# Design review: a nanobody against a bacterial MOSC domain protein

The starting design was a nanobody (VHH) that lay against a bacterial MOSC domain-containing protein, using its three CDR loops and part of its framework.

Target sequence: MDTAQQVTLAAKKGIVGNANWGGWRQVTIMEKEIWESVTSSLGVTLDPSTRRANLMVSGIELAHSRDKVVSIGGVRIKMVNETAPCNLMEEACPGLEDALKPNWRGGAFGYVIDDGEITVGDDVCWVEEEA

Starting design: QVQLQESGGGVVGPGGSLRLACAFSGRTSSILIAAWFRQTPGEERDFVAAIYTSDDYTSYGDFVEGRFTITRDNAKNTVNLQMNFLKPEDTADYYCAALTRDSRTGEFDYWGQGTQVTVSS

Predicted starting complex, target first:
Amino acid sequence: MDTAQQVTLAAKKGIVGNANWGGWRQVTIMEKEIWESVTSSLGVTLDPSTRRANLMVSGIELAHSRDKVVSIGGVRIKMVNETAPCNLMEEACPGLEDALKPNWRGGAFGYVIDDGEITVGDDVCWVEEEA
Amino acid sequence: QVQLQESGGGVVGPGGSLRLACAFSGRTSSILIAAWFRQTPGEERDFVAAIYTSDDYTSYGDFVEGRFTITRDNAKNTVNLQMNFLKPEDTADYYCAALTRDSRTGEFDYWGQGTQVTVSS
């Protein structure tokens, strides 16, 4: 996935211009803190785009977030399940696939609830108990 | 283990309607997303429609253009696809699929055997 400063999200569709547009994995999300921890422990420097998640976020934990709603810049996304890595991660760096497999560390996917635009630096938080 | 069986395919004229059904059995409580895909020979499978079991949220492929409706009947453990205003381009094998909580990659992990829909002029 190419790096972008701003993306447009459409309810029931996903990210405008994304290959998964109109599908079931409308947005994939990875935690910045996990990426930094994994690459540090492997002793490598890798661009976050290597993971190929649609969004990299900080300040939330994705582990076991099934059915939770995250707000990113005011746009809500409902989390469905994890997106464990495939062998492309091991090809990028030995040990990367295994490091990302446990505890949803490979990220998670969801579907888009609200139309809107989100920009690098927008607030990210869980929406309490309501979906 | 989830088992899926499609039914309802057949032959119909342009502009006609068909209703496909997918019966689920086994560990159906593990299903997060139920969906329909279609495939024509020599092409990759196309996403048709999905329904999310937690809240019945639905999503459709762009080519559907409001013509199909996916619904779920929990009492019968079925997911249905009502297809209206059918076009020759809708001719394909239609597959139901389930994405369960055991799918770690976000891909559908159980598939039916398919039911043929033919729209002839």

Numbering is sequential along each chain and follows no antibody scheme. Binder I33, F37, F47 and F108 gathered around W24, on a target loop. CDR1 also met target R66, V80 and N81, CDR2 lay across target K12, K78 and Y111, and CDR3 reached target R25, E82 and A84. All structures and changes in binding described here were predicted, not measured.

Each variant was made from, and compared with, the working design, meaning the best one up to that point.

## L32→V, T105→L and G106→R

In CDR1, L32 rested against target R66, V80 and N81. In CDR3, the backbones of T105 and G106 hydrogen-bonded to target R25, and that of G106 also to target W24. With all three replaced, the variant ranked far lower. V32 and L105 made only glancing contact, while R106 met target C86, and the backbone bonds were gone. Their loss may have mattered, but no single edit could be blamed.

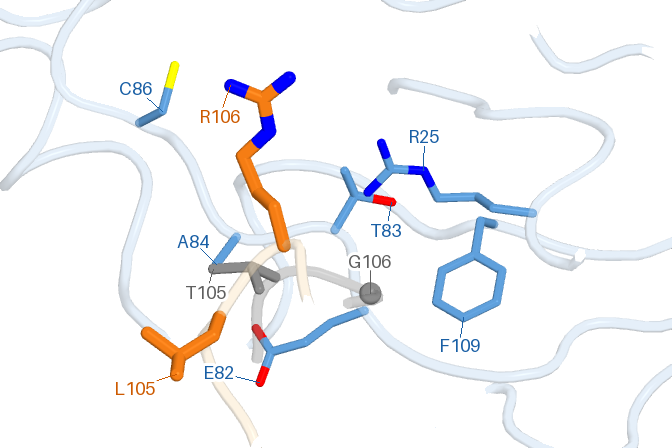
T105→L and G106→R near target R25, A84 and C86, with old side chains in gray, new ones in orange and target residues in blue. Only one of the repeated predictions is pictured each time, with dashes for its possible hydrogen bonds; some don't hold up in repeat predictions, and the text doesn't count them.

## S59→A

S59, in CDR2, hydrogen-bonded to target Q26 and the backbone of target K12 and G23. Alanine was computed to be unfavorable. It only grazed target G23 and Q26, which suggested that the serine hydroxyl had been useful in this polar spot.

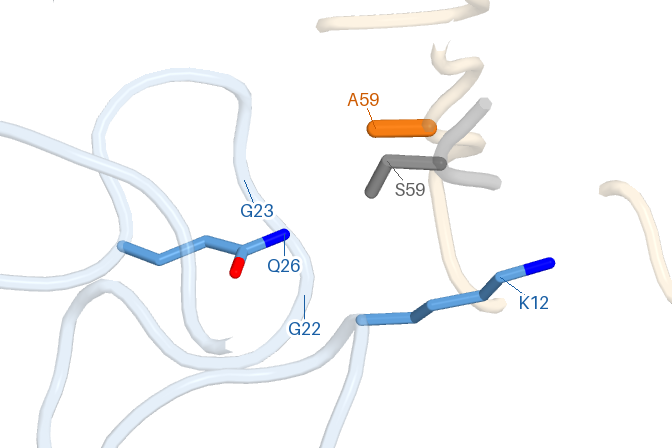
S59→A beside target K12, G23 and Q26.

## D55→E, Y57→G and R101→N

In CDR2, D55 formed a salt bridge with target K78 and a hydrogen bond with target Y111. Y57 lay on target K12 and Y111 and bonded to the target backbone, while CDR3's R101 sat near the like charge of target R66. The combination ranked much lower. E55 kept the salt bridge but not the hydrogen bond, and G57 and N101 hardly reached the target. Losing the aromatic ring plausibly outweighed any relief of charge repulsion.

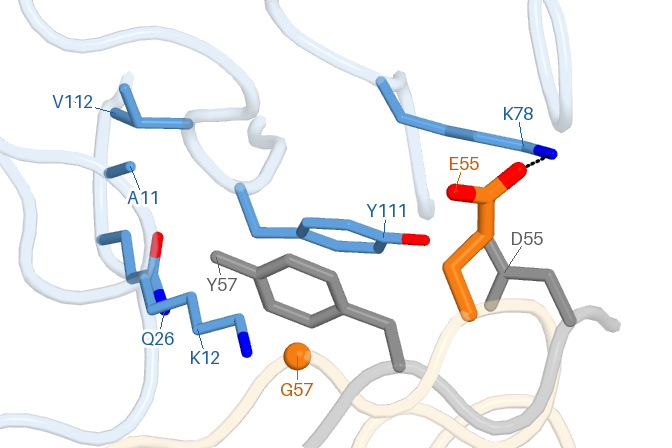
Y57→G and D55→E with target K12, K78 and Y111.

## R104→I, E107→D and F108→N

These CDR3 edits replaced R104, which paired with target E82 and bonded to the backbone of target A84 and K101; E107, which paired with target R25; and F108, which leaned on target W24. The variant ranked lower. It adopted a different pose, in which D107 kept its salt bridge, I104 had no stable contact and N108 had left the tryptophan. The changed pose obscured each edit's share.

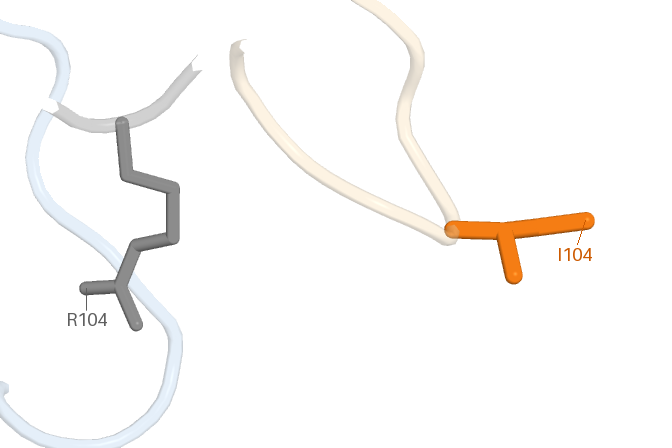
R104→I, with the old binder laid onto the new pose and no target residue near enough to draw.

## S59→D

This edit put a carboxylate where binder S59 had bonded to target K12, G23 and Q26. It was computed to be strongly unfavorable. D59 held only the bond to target Q26. Like alanine, charged aspartate has no side-chain hydrogen bond donor, and confining a charge beside the target backbone probably added to the cost.

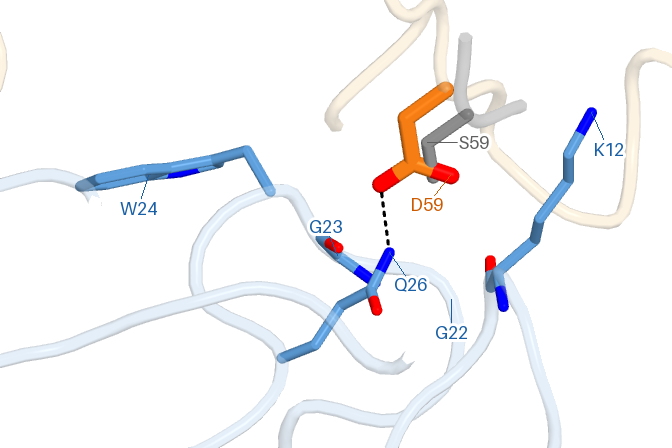
S59→D among target K12, G23, W24 and Q26.

## R104→Y

Binder R104, the partner of target E82, A84 and K101, was now changed alone. Tyrosine ranked far below the working design. It merely brushed target A84, and binder F37 lost contact with target W24. A neutral, rigid ring apparently could not replace arginine's charge and flexible reach.

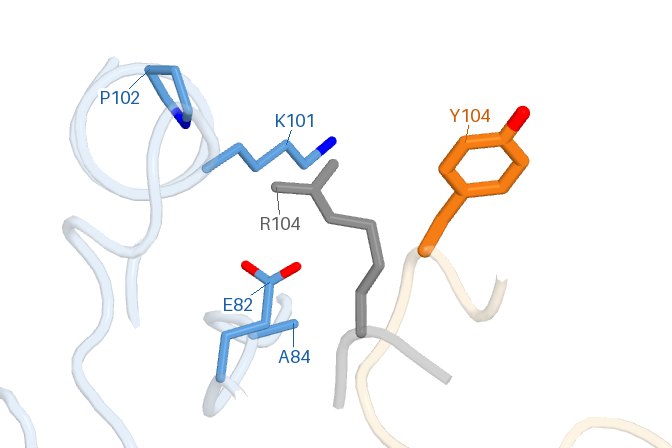
R104→Y near target E82, A84 and K101.

## G106→I

G106 in CDR3 bonded through its backbone to target W24 and R25. Giving it an isoleucine side chain was computed to be highly unfavorable. I106 touched target C86 and kept the bond to target R25, but it and binder F37 both lost hold of target W24. The loop probably depended on glycine's small size or backbone freedom.

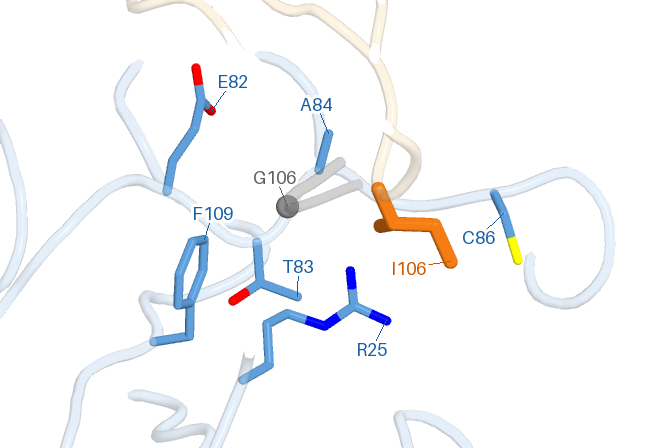
G106→I with target R25, C86 and F109.

## T105→E

T105 in CDR3 touched the target only through a backbone hydrogen bond to R25. The glutamate variant ranked higher and became the working design. E105 kept that bond, formed a salt bridge with target R51, settled against target P85 and C86, and bonded to the backbone of target A84 and C86. Binder R104 also gained a salt bridge with target E97, although binder Y57 lost its bonds to the target backbone. Glutamate seemed to have the length and charge to reach an unused arginine on a target helix.

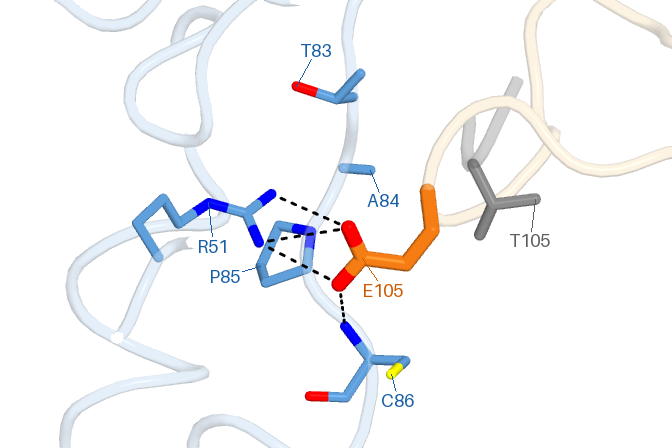
T105→E with target R51, A84, P85 and C86.

## I33→V, Y57→P and F108→L

I33 in CDR1 nestled against target W24, V80 and F109. Binder Y57 lay on target K12 and Y111 and now bonded to target Q26, while binder F108 met target W24. Together the edits ranked far lower. The variant could not be placed with confidence, so its contacts offered no explanation. Smaller hydrophobic side chains and a proline constraining CDR2 were both possible causes.

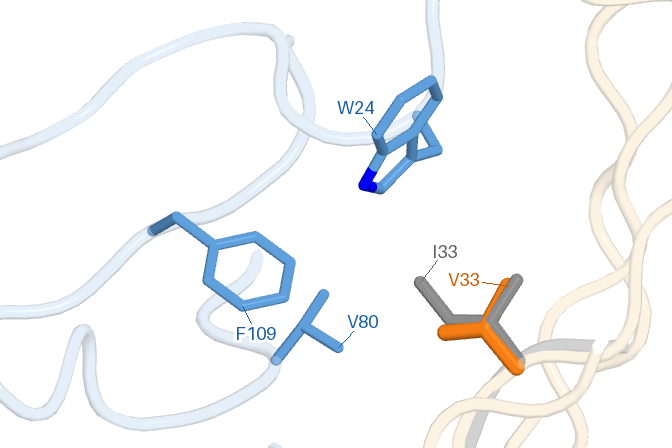
I33→V near target W24, V80 and F109, with the variant laid onto the earlier design's pose.

## S54→N, L99→M and F108→N

S54 in CDR2 hydrogen-bonded to target D67, and in CDR3, L99 and F108 touched target F109 and W24 respectively. This set was computed to be very unfavorable. The pose shifted, and although M99 spread over target W24, R25 and F109, N54 lost the hydrogen bond and N108 found no lasting partner. Binder F47 and Y52 also stopped pressing against target W24, so a disrupted enclosure of that ring was a likely cause.

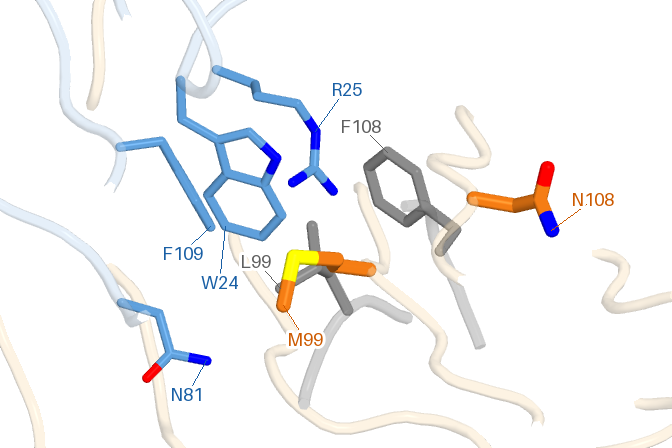
L99→M and F108→N around target W24, R25 and F109.

## F108→Q

Here the only edit was to binder F108, whose ring lay against target W24. The variant ranked much lower. The nanobody took a different pose, with Q108 just skimming target R25. This suggested that the phenyl ring helped to set the pose in a way a polar amide could not.

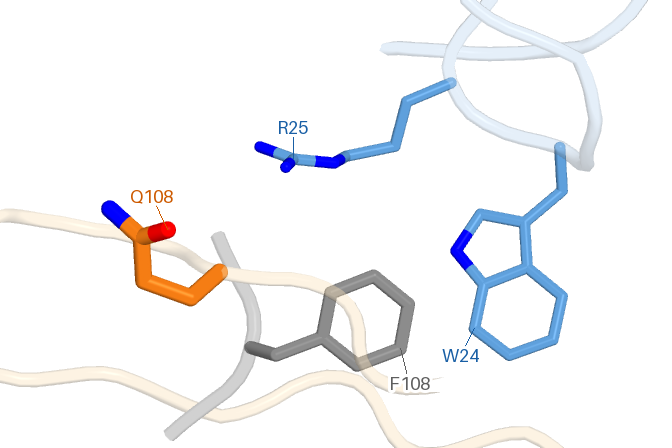
F108→Q beside target W24 and R25.

## Y52→F

Y52 in CDR2 sat among target W24, V80 and Y111 and hydrogen-bonded to the tryptophan's backbone. Removing its hydroxyl was computed to be favorable, and F52 joined E105 in the working design. The ring kept the same neighbors, and binder S59 gained a bond to the backbone of target G22. In this largely nonpolar site, the hydroxyl's bond may not have repaid the cost of shedding water.

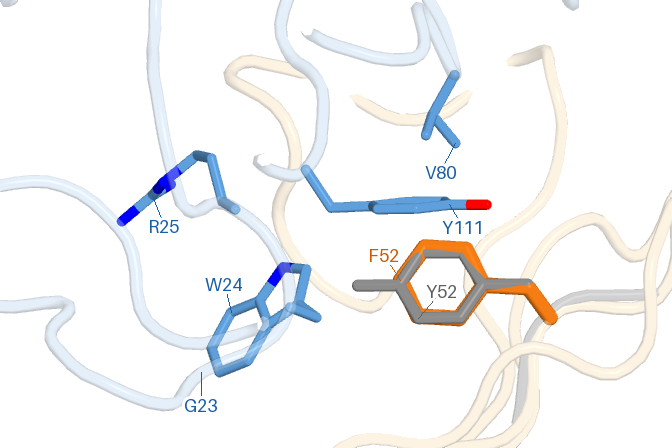
Y52→F among target W24, V80 and Y111.

## A50→Y, L99→A and F108→Y

A50 in CDR2 scarcely reached target W24, while binder L99 and F108 rested on target F109 and W24 respectively. The resulting variant ranked far below the working design. All three new residues touched target W24, and Y50 and Y108 bonded to target Q26 and G22 respectively. However, the pose shifted, and CDR1 lost contacts with target R66, V80 and N81. Added bulk around the tryptophan may have pushed the nanobody out of place.

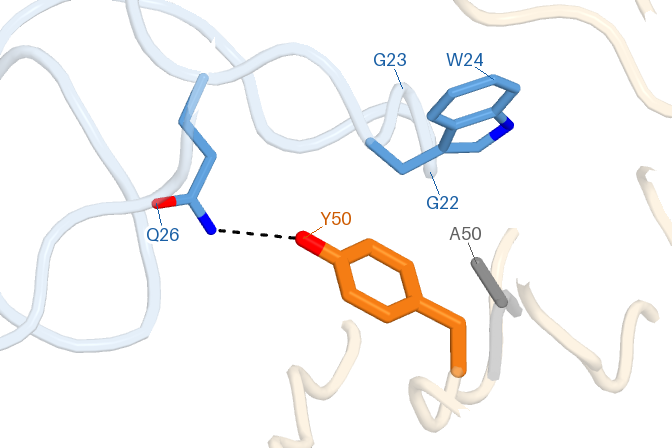
A50→Y near target G22, W24 and Q26.

## S54→R, D55→T and Y57→F

Within CDR2, S54 bonded to target D67, D55 to target K78 and Y111, and Y57 to target Q26 while lying on target K12 and Y111. This variant ranked higher, and all three edits were carried forward. R54 formed a salt bridge with target D67, T55 kept the bond to target Y111 but gave up the salt bridge, and F57 preserved the ring contacts. The new charge pair was a plausible source of the gain, though none of the edits was tested alone.

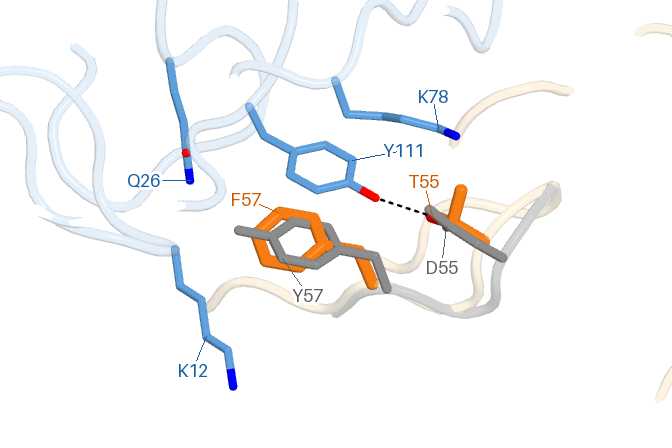
Y57→F and D55→T with target K12, Q26, K78 and Y111.

## F52→Y, F57→Y and E105→T

These edits restored starting residues. Binder F52 touched target W24, V80 and Y111, binder F57 touched target K12 and Y111, and binder E105 engaged target R25, R51 and A84 through C86. The reversal was computed to be strongly unfavorable. Both tyrosines stayed against the target, but T105 retained only its backbone bond to target R25, and binder R104 parted from target E97. This agreed with the earlier single edits at positions 52 and 105, without isolating position 57.

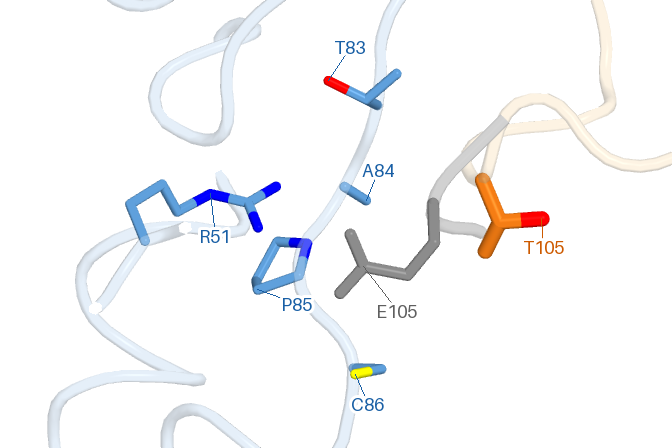
E105→T near target R51, A84, P85 and C86.

## S103→Q

S103 in CDR3 lightly touched target N81 and A84. With glutamine there, the design ranked lower. Q103 gained a hydrogen bond to the backbone of target E82, but binder L32 and R101 lost their packing against target R66, and R101 lost its backbone bond to target N81. The new bond seemingly came at the expense of its neighbors.

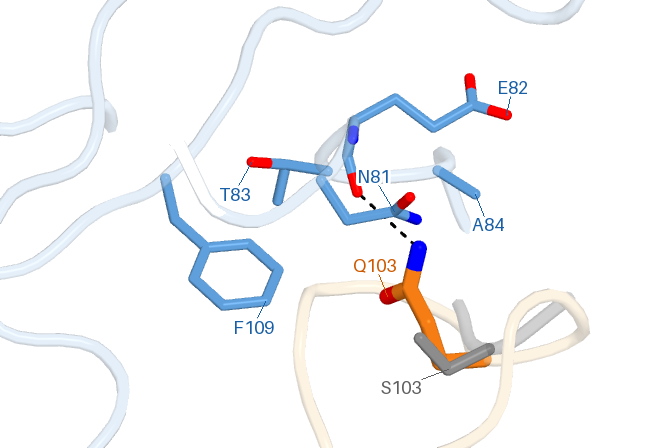
S103→Q beside target N81, E82 and A84.

## The final design: Y52→F, S54→R, D55→T, Y57→F and T105→E

The best design overall carried these five edits. It ranked far higher than the starting design, and its interface was predicted with confidence.

Final design: QVQLQESGGGVVGPGGSLRLACAFSGRTSSILIAAWFRQTPGEERDFVAAIFTRTDFTSYGDFVEGRFTITRDNAKNTVNLQMNFLKPEDTADYYCAALTRDSREGEFDYWGQGTQVTVSS

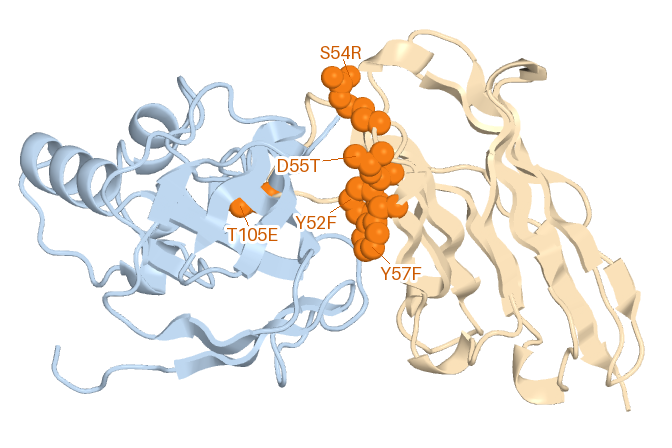
The whole final complex, with the target in pale blue, the binder in pale orange and side chains that differ from the start as orange spheres.

## What this target wants from a binder

The predictions favored a hydrophobic enclosure for target W24, built from binder I33, F37, F47, F52 and F108. Phenylalanine outranked tyrosine at binder position 52. Every variant that replaced F108 ranked lower, although only glutamine was tested alone. An aromatic ring at binder position 57, against target K12 and Y111, also appeared useful, on the evidence of combined edits.

Around that core, the predictions favored long, complementary charged side chains: binder E105 for target R51, binder R104 for target E97 or E82 and, less certainly, binder R54 for target D67. Binder D62 and E107 paired with target K13 and R25 in both the starting and final designs. Close to the target loop bearing W24, small residues were preferred, with serine's hydroxyl at binder position 59 and glycine at 106.

The changes to avoid were a polar side chain at binder position 108, bulk at 106, alanine or aspartate at 59, and loss of the arginine at 104. New contacts, such as those of binder Y50 or Q103, did not improve predicted binding in variants that gave up established contacts with target R66 and N81.